Designing a minibinder against a Bacillaceae cupin

A phenylalanine on a strand near the C-terminus marked this site on the target, a cupin domain-containing protein from Bacillaceae. The starting design, a 91-residue minibinder, paired one of its own strands with that strand and gathered several side chains around the aromatic ring.

Target sequence: MIEGKVNIKQLTDSIKKQYDNFVLANINDHCVRVAVFEGVYEWHSHPDSDESFLVLEGELQIDIEGLEEPIILQPQDFYTVTAGIVHRTRASCRTVNLCFEKDEAETVFITDNRP

Starting binder sequence: GLKGKVKVFIAKASDPDDPNPPSFELPADTARELTVDGKPVTVEAQFTPVADNSEVEVRVLKNGKLRMKYKLVVPAATPELPEVKFPFFRQ

Predicted structure:
């Protein structure tokens, strides 16, 4: 947890990694995460938590299992994936977003190899 | 039950697109302790027979809490080594 006033743009502009995802703050049993991201984070679900996204920079695409069109988030867009929904996130350029979810939420990666 | 192994790959945040991330073999119903991106984790494997198949579940725990898991179904009689690839670890 980061203490005191934080300017998120200042914080994330200093991040040189292609990927970083960390807890900015806890609110009771929930957390606010900061993600710096580019690429694809594979299909998964969080059975124990909703996950809300707020994009600050770039563009985030959320693919939802069973939905033909992705959810496309521009800066200032907000979207909630409810618990148990299988989804994938994609970013073709460097993006920065906040995530709001239960602290230490489980991630279940899903592969269906059945005929 | 069946005795098997699973090959586990865990991508590091420092090189998330590495086509050959660090890997190790993990026998059925065992656990392995290792360090990923400077953090200690435990990786567990569980094989459960389901009809003519095996359900393979690989779990990654941090501080005793489940953080990631991967489940797949393989034919119960297969000699093939199943593989599981976890993306980089979110803090």
């Amino acid at each position: 947890m980061i203490e005191g006033k934080v300017n998120i743009k200042q914080l994330t502009d200093s991040i040189k990694k292609q990927y970083d995802n960390f807890v900015l703050a806890n609110i009771n049993d929930h957390c606010v995460r900061v993600a710096v991201f580019e690429g694809v984070y594979e299909w998964h679900s969080h059975p124990d938590s909703d996950e809300s996204f707020l994009v600050l920079e770039g563009e985030l695409q959320i693919d939802i299992e069973g939905l033909e069109e992705p959810i496309i988030l521009q800066p200032q867009d907000f979207y909630t994936v409810t618990a148990g929904i299988v989804h994938r996130t994609r970013a073709s350029c460097r993006t920065v977003n906040l995530c709001f979810e239960k602290d230490e939420a489980e991630t279940v990666f899903i592969t269906d190899n059945r005929p | 039950g069946l005795k098997g192994k699973v090959k586990v790959f865990i991508a590091k945040a420092s090189d998330p697109d590495d086509p050959n991330p660090p890997s190790f073999e993990l026998p059925a119903d065992t656990a392995r302790e290792l360090t990923v991106d400077g953090k200690p984790v435990t990786v567990e494997a569980q094989f459960t027979p389901v009809a003519d198949n095996s359900e393979v579940e690989v779990r990654v725990l941090k501080n005793g809490k489940l953080r990631m898991k991967y489940k797949l179904v393989v034919p119960a009689a297969t000699p093939e080594l199943p593989e599981v690839k976890f993306p980089f670890f979110r803090q």

All structures and binding effects here were predicted by computation, and only experiments could confirm them.

The phenylalanine was the target's F109. Binder R67 and K69 made backbone hydrogen bonds along its strand, while binder M68, Y70, F86 and P87 lay against its ring. The binder's tail continued toward target Y19, N21 and Y41. Each candidate carried one substitution in the binder and was compared with the incumbent, the best design up to that point.

The first candidate, R90→A, ranked worse. In the binder's tail, the arginine had rested against target N21 and Y41 and formed a salt bridge with target E51. With alanine, the binder could not be placed reliably, which suggested that the starting design depended on this long, charged side chain.

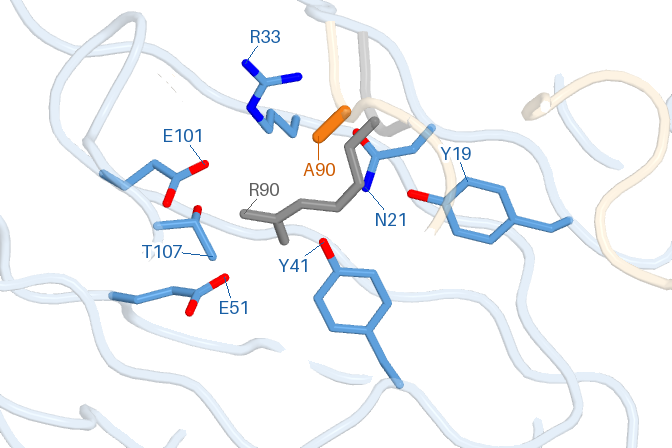
R90→A near target N21, Y41 and E51, with the old side chain in gray, the new one in orange and target residues in blue. In every panel, a dashed line is a polar contact in that particular model; a bond that most other predictions lack is treated as absent in the text.

V73→L ranked about level with the incumbent. This position lay farther along the binder's pairing strand, and neither valine nor leucine kept steady contact with the target, so the extra carbon had little to act on.

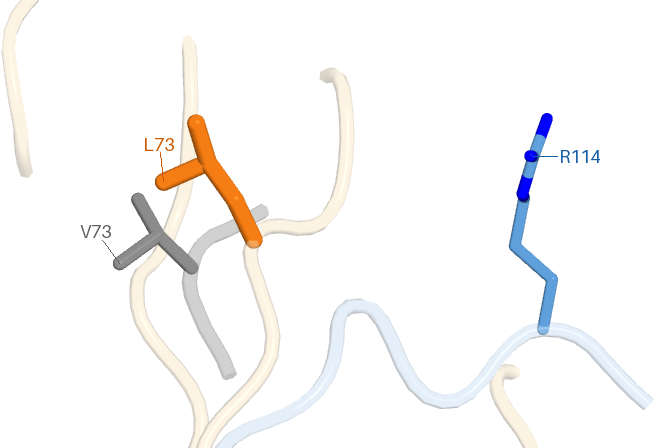
V73→L, shown with target R114.

With L66→I, the ranking was again essentially unchanged. Both isomers lay against target E106 from the pairing strand, so the branching of the side chain seemed to matter little. Binder K69 also gained a salt bridge with E106, without evident benefit.

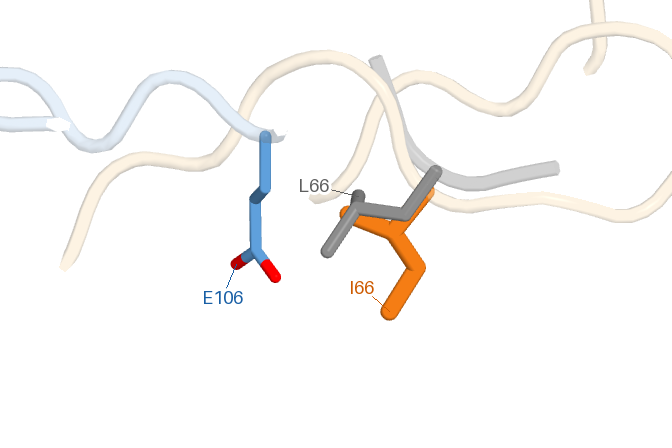
L66→I beside target E106.

P16→A made no appreciable difference. The proline, in an early binder loop, had leaned on target Y19, whereas alanine only grazed target Q18. The proline's contact was apparently dispensable.

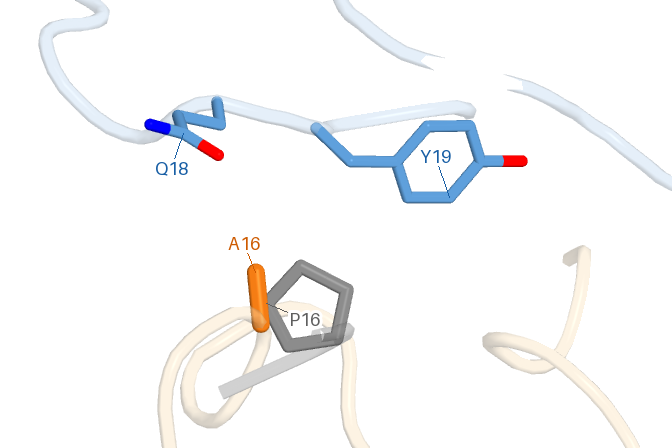
P16→A with target Q18 and Y19.

Next door, D17→Y also ranked about the same. The aspartate had only brushed target Q18 and Y19; tyrosine packed against both and hydrogen-bonded to the backbone of target E38. Binder R67 and F89 gained contacts too, but binder F88 and R90 lost their packing against target Y41, so gains and losses may have cancelled.

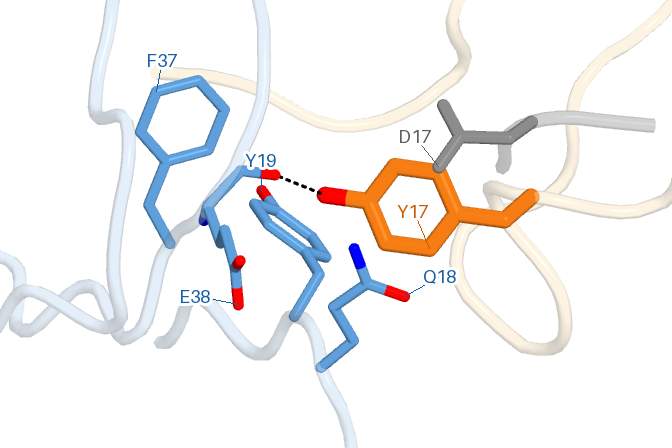
D17→Y among target Q18, Y19, F37 and E38.

Q91→W ranked better and became the incumbent. At the binder's C-terminus, glutamine had made a backbone-to-backbone hydrogen bond with target N21. Tryptophan gave this up and touched target N21 and R33 only lightly, while binder D17 gained a hydrogen bond to target Q18. These modest changes did not clearly explain the improvement.

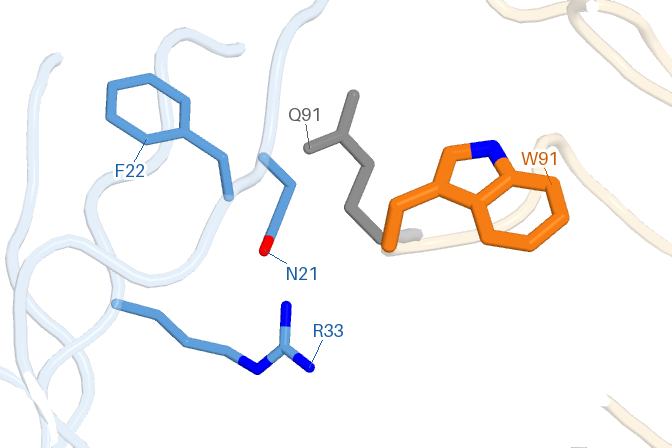
Q91→W near target N21, F22 and R33.

A13→L left the ranking about where it was. Alanine in this binder loop had just reached target Y19, and leucine, despite its size, found no lasting contact. The hydrogen bond from binder D17 to target Q18 disappeared at no apparent cost.

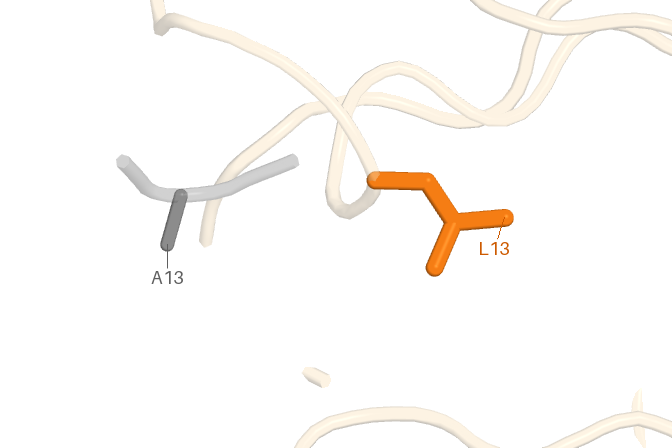
A13→L, with the old binder laid onto the new pose and no target residue close enough to draw.

The candidate carrying P87→L ranked worse. Proline, at the start of the binder's tail, had sat against both Y41 and F109 of the target, and with leucine the prediction gave no dependable binding arrangement. Leucine is also hydrophobic, so the loss probably reflected proline's compact shape or its restraint on the backbone.

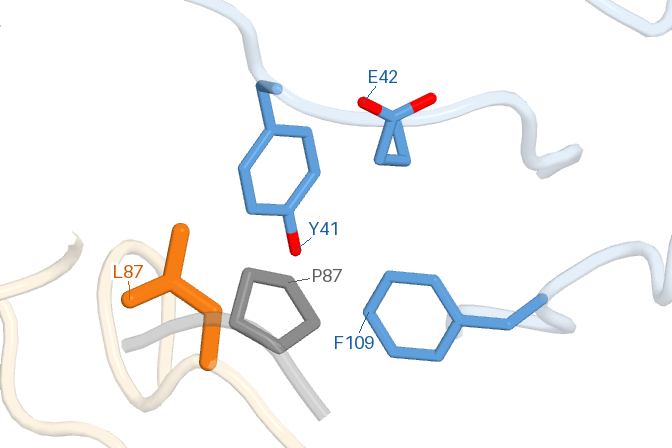
P87→L with target Y41, E42 and F109.

Y70→R ranked far better and took over as the incumbent, keeping W91. From the pairing strand, tyrosine had packed against target F109 and T111. Arginine retained the F109 contact, formed a salt bridge with target E42, and hydrogen-bonded to target T111 and the backbone of target I110. Binder M68 also came to rest on target T107, while the bond from binder D17 to target Q18 was lost. Arginine plausibly suited this spot because its long stem could cover the ring while its charged tip reached the polar groups around it.

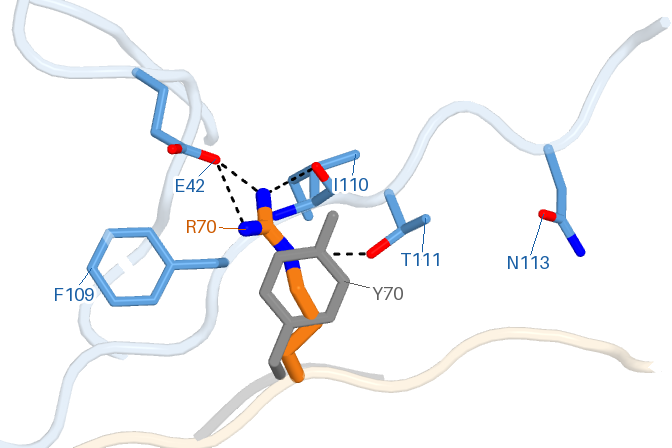
Y70→R among target E42, F109, I110 and T111.

P16→K ranked no better or worse to speak of. By now the proline had no consistent target contact. Lysine reached target Y19 and hydrogen-bonded to the backbone of target E38, but as with tyrosine at position 17, extra contacts from this binder loop brought no advantage.

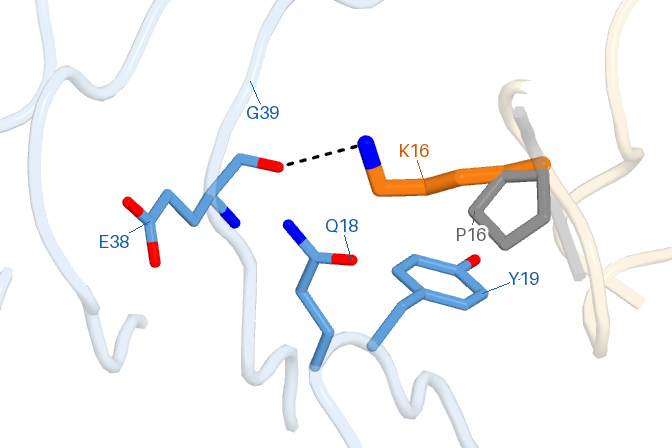
P16→K near target Q18, Y19 and E38.

P87→W ranked far worse. The proline had nestled against target Y41, E42 and F109, and tryptophan kept only Y41. The damage spread: binder R70 lost its bond to the target I110 backbone, binder M68 left target T107, and binder R90 left target Y41. Together with the leucine result, this suggested a snug position where a larger, less constrained residue disrupted its neighbours.

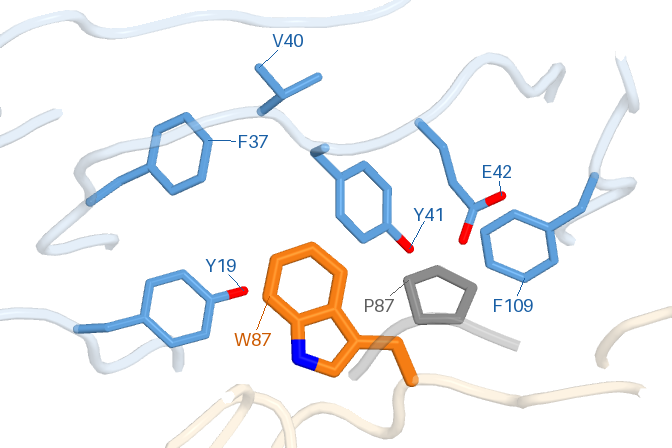
P87→W with target Y41, E42 and F109.

R90→A, now made alongside R70 and W91, ranked better and was carried forward. The arginine had packed against target N21 and Y41, hydrogen-bonded to target H44 and H46, and paired with target E51. Alanine kept only the N21 contact, but binder F89 settled onto target T107 and F109 as binder M68 moved off T107. The same substitution had hurt the starting design. One reading is that once R70 helped hold the binder in place, R90 was no longer needed, and removing it let the tail repack.

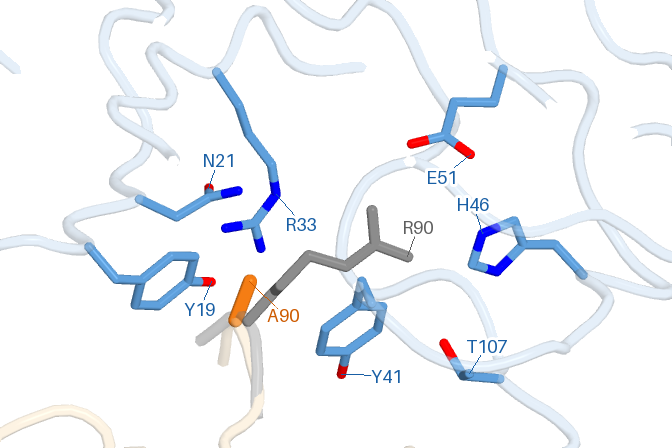
R90→A with target N21, Y41, H46 and E51.

F86→V ranked worse than this new incumbent. Phenylalanine, on the strand preceding the binder's tail, had packed against target F109, and the shorter valine made no steady contact. Binder F89 also lost F109, binder P87 lost target Y41, and the salt bridge between binder K62 and target E104 vanished. The large ring probably supported the whole cluster around F109.

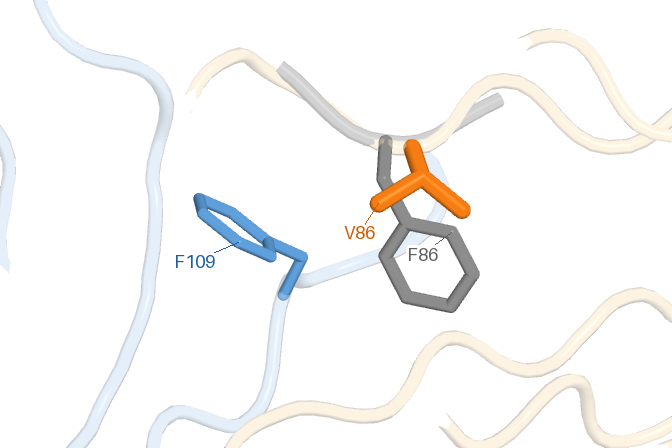
F86→V beside target F109.

With F88→K, the candidate ranked worse. This tail phenylalanine had touched both Y19 and Y41 of the target. Lysine kept the Y19 contact and a hydrogen bond from its own backbone to Y41, but no longer packed against Y41. Binder A13 also lost target Y19, binder K65 lost target E104, and binder R70 lost its bond to the target I110 backbone. A flexible, charged side chain may have been a poor match for this aromatic patch.

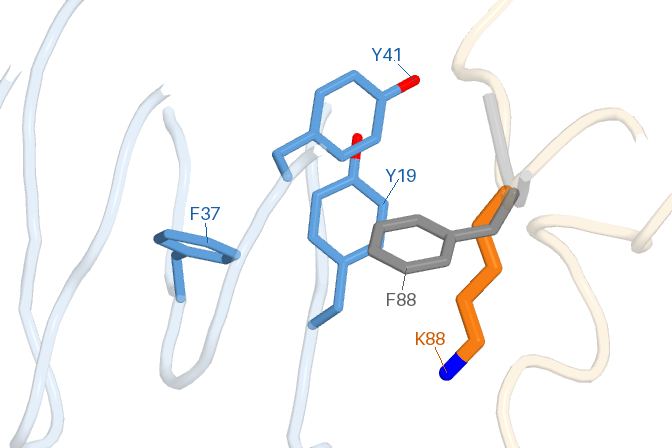
F88→K among target Y19, F37 and Y41.

A13→G ranked far worse. In this incumbent the alanine packed against target Y19; glycine lost that contact, and binder K65 came away from target E104. The missing contact alone was an unlikely explanation, because leucine here had also lacked it without penalty, albeit in an earlier design. Glycine may instead have made the binder loop too flexible.

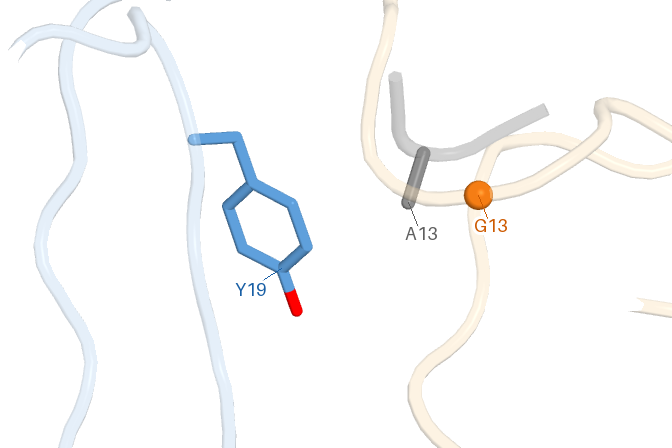
A13→G beside target Y19.

F88→V ranked about even with the incumbent, which stayed in place. Like lysine, valine kept the contact with target Y19 and the backbone bond to target Y41, while losing the Y41 packing and binder A13's contact with Y19. However, binder K65 and R70 held their contacts, and the backbone of binder A90 gained a hydrogen bond to target R33. Position 88 thus seemed to need hydrophobic character more than an aromatic ring.

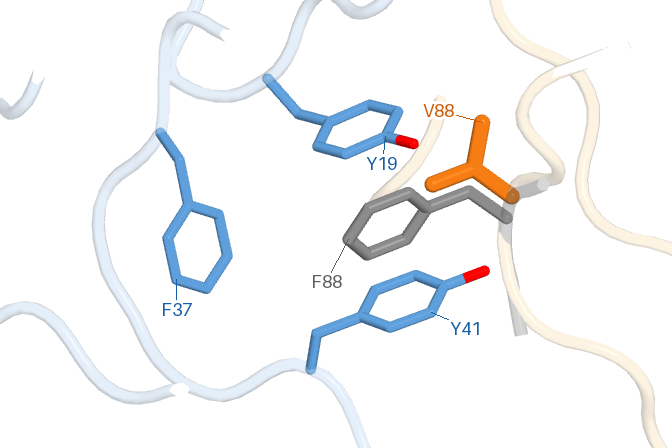
F88→V among target Y19, F37 and Y41.

The best design overall combined Q91→W, Y70→R and R90→A. It ranked far better than the start, and its interface was predicted with confidence.

Final binder sequence: GLKGKVKVFIAKASDPDDPNPPSFELPADTARELTVDGKPVTVEAQFTPVADNSEVEVRVLKNGKLRMKRKLVVPAATPELPEVKFPFFAW

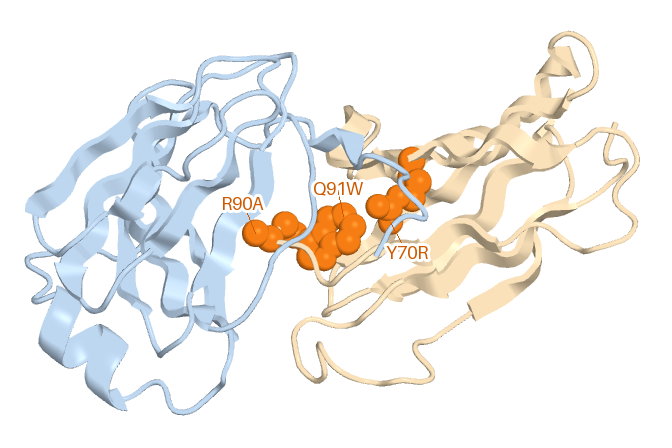
The final complex, with the target in pale blue, the binder in pale orange and side chains that differ from the start as orange spheres.

For this target, the predictions favored a binder strand paired through R67 and K69 with the backbone of target T107 and F109, with binder M68, R70, F86, P87 and F89 surrounding the F109 ring. Position 70 did best with arginine, which added polar contacts to target E42, I110 and T111. Position 86 preferred phenylalanine to the smaller valine, and position 87 preferred proline to either larger replacement. Facing target Y19 and Y41, position 88 accepted a hydrophobic side chain, aromatic or not. Tryptophan was favored at 91 for unclear reasons, and alanine at 90 only once R70 and W91 were present.

The predictions argued against bulk at binder position 87, lysine at 88 and glycine at 13. They were largely indifferent to the substitutions tried at 16, 17, 66 and 73, even those that added contacts.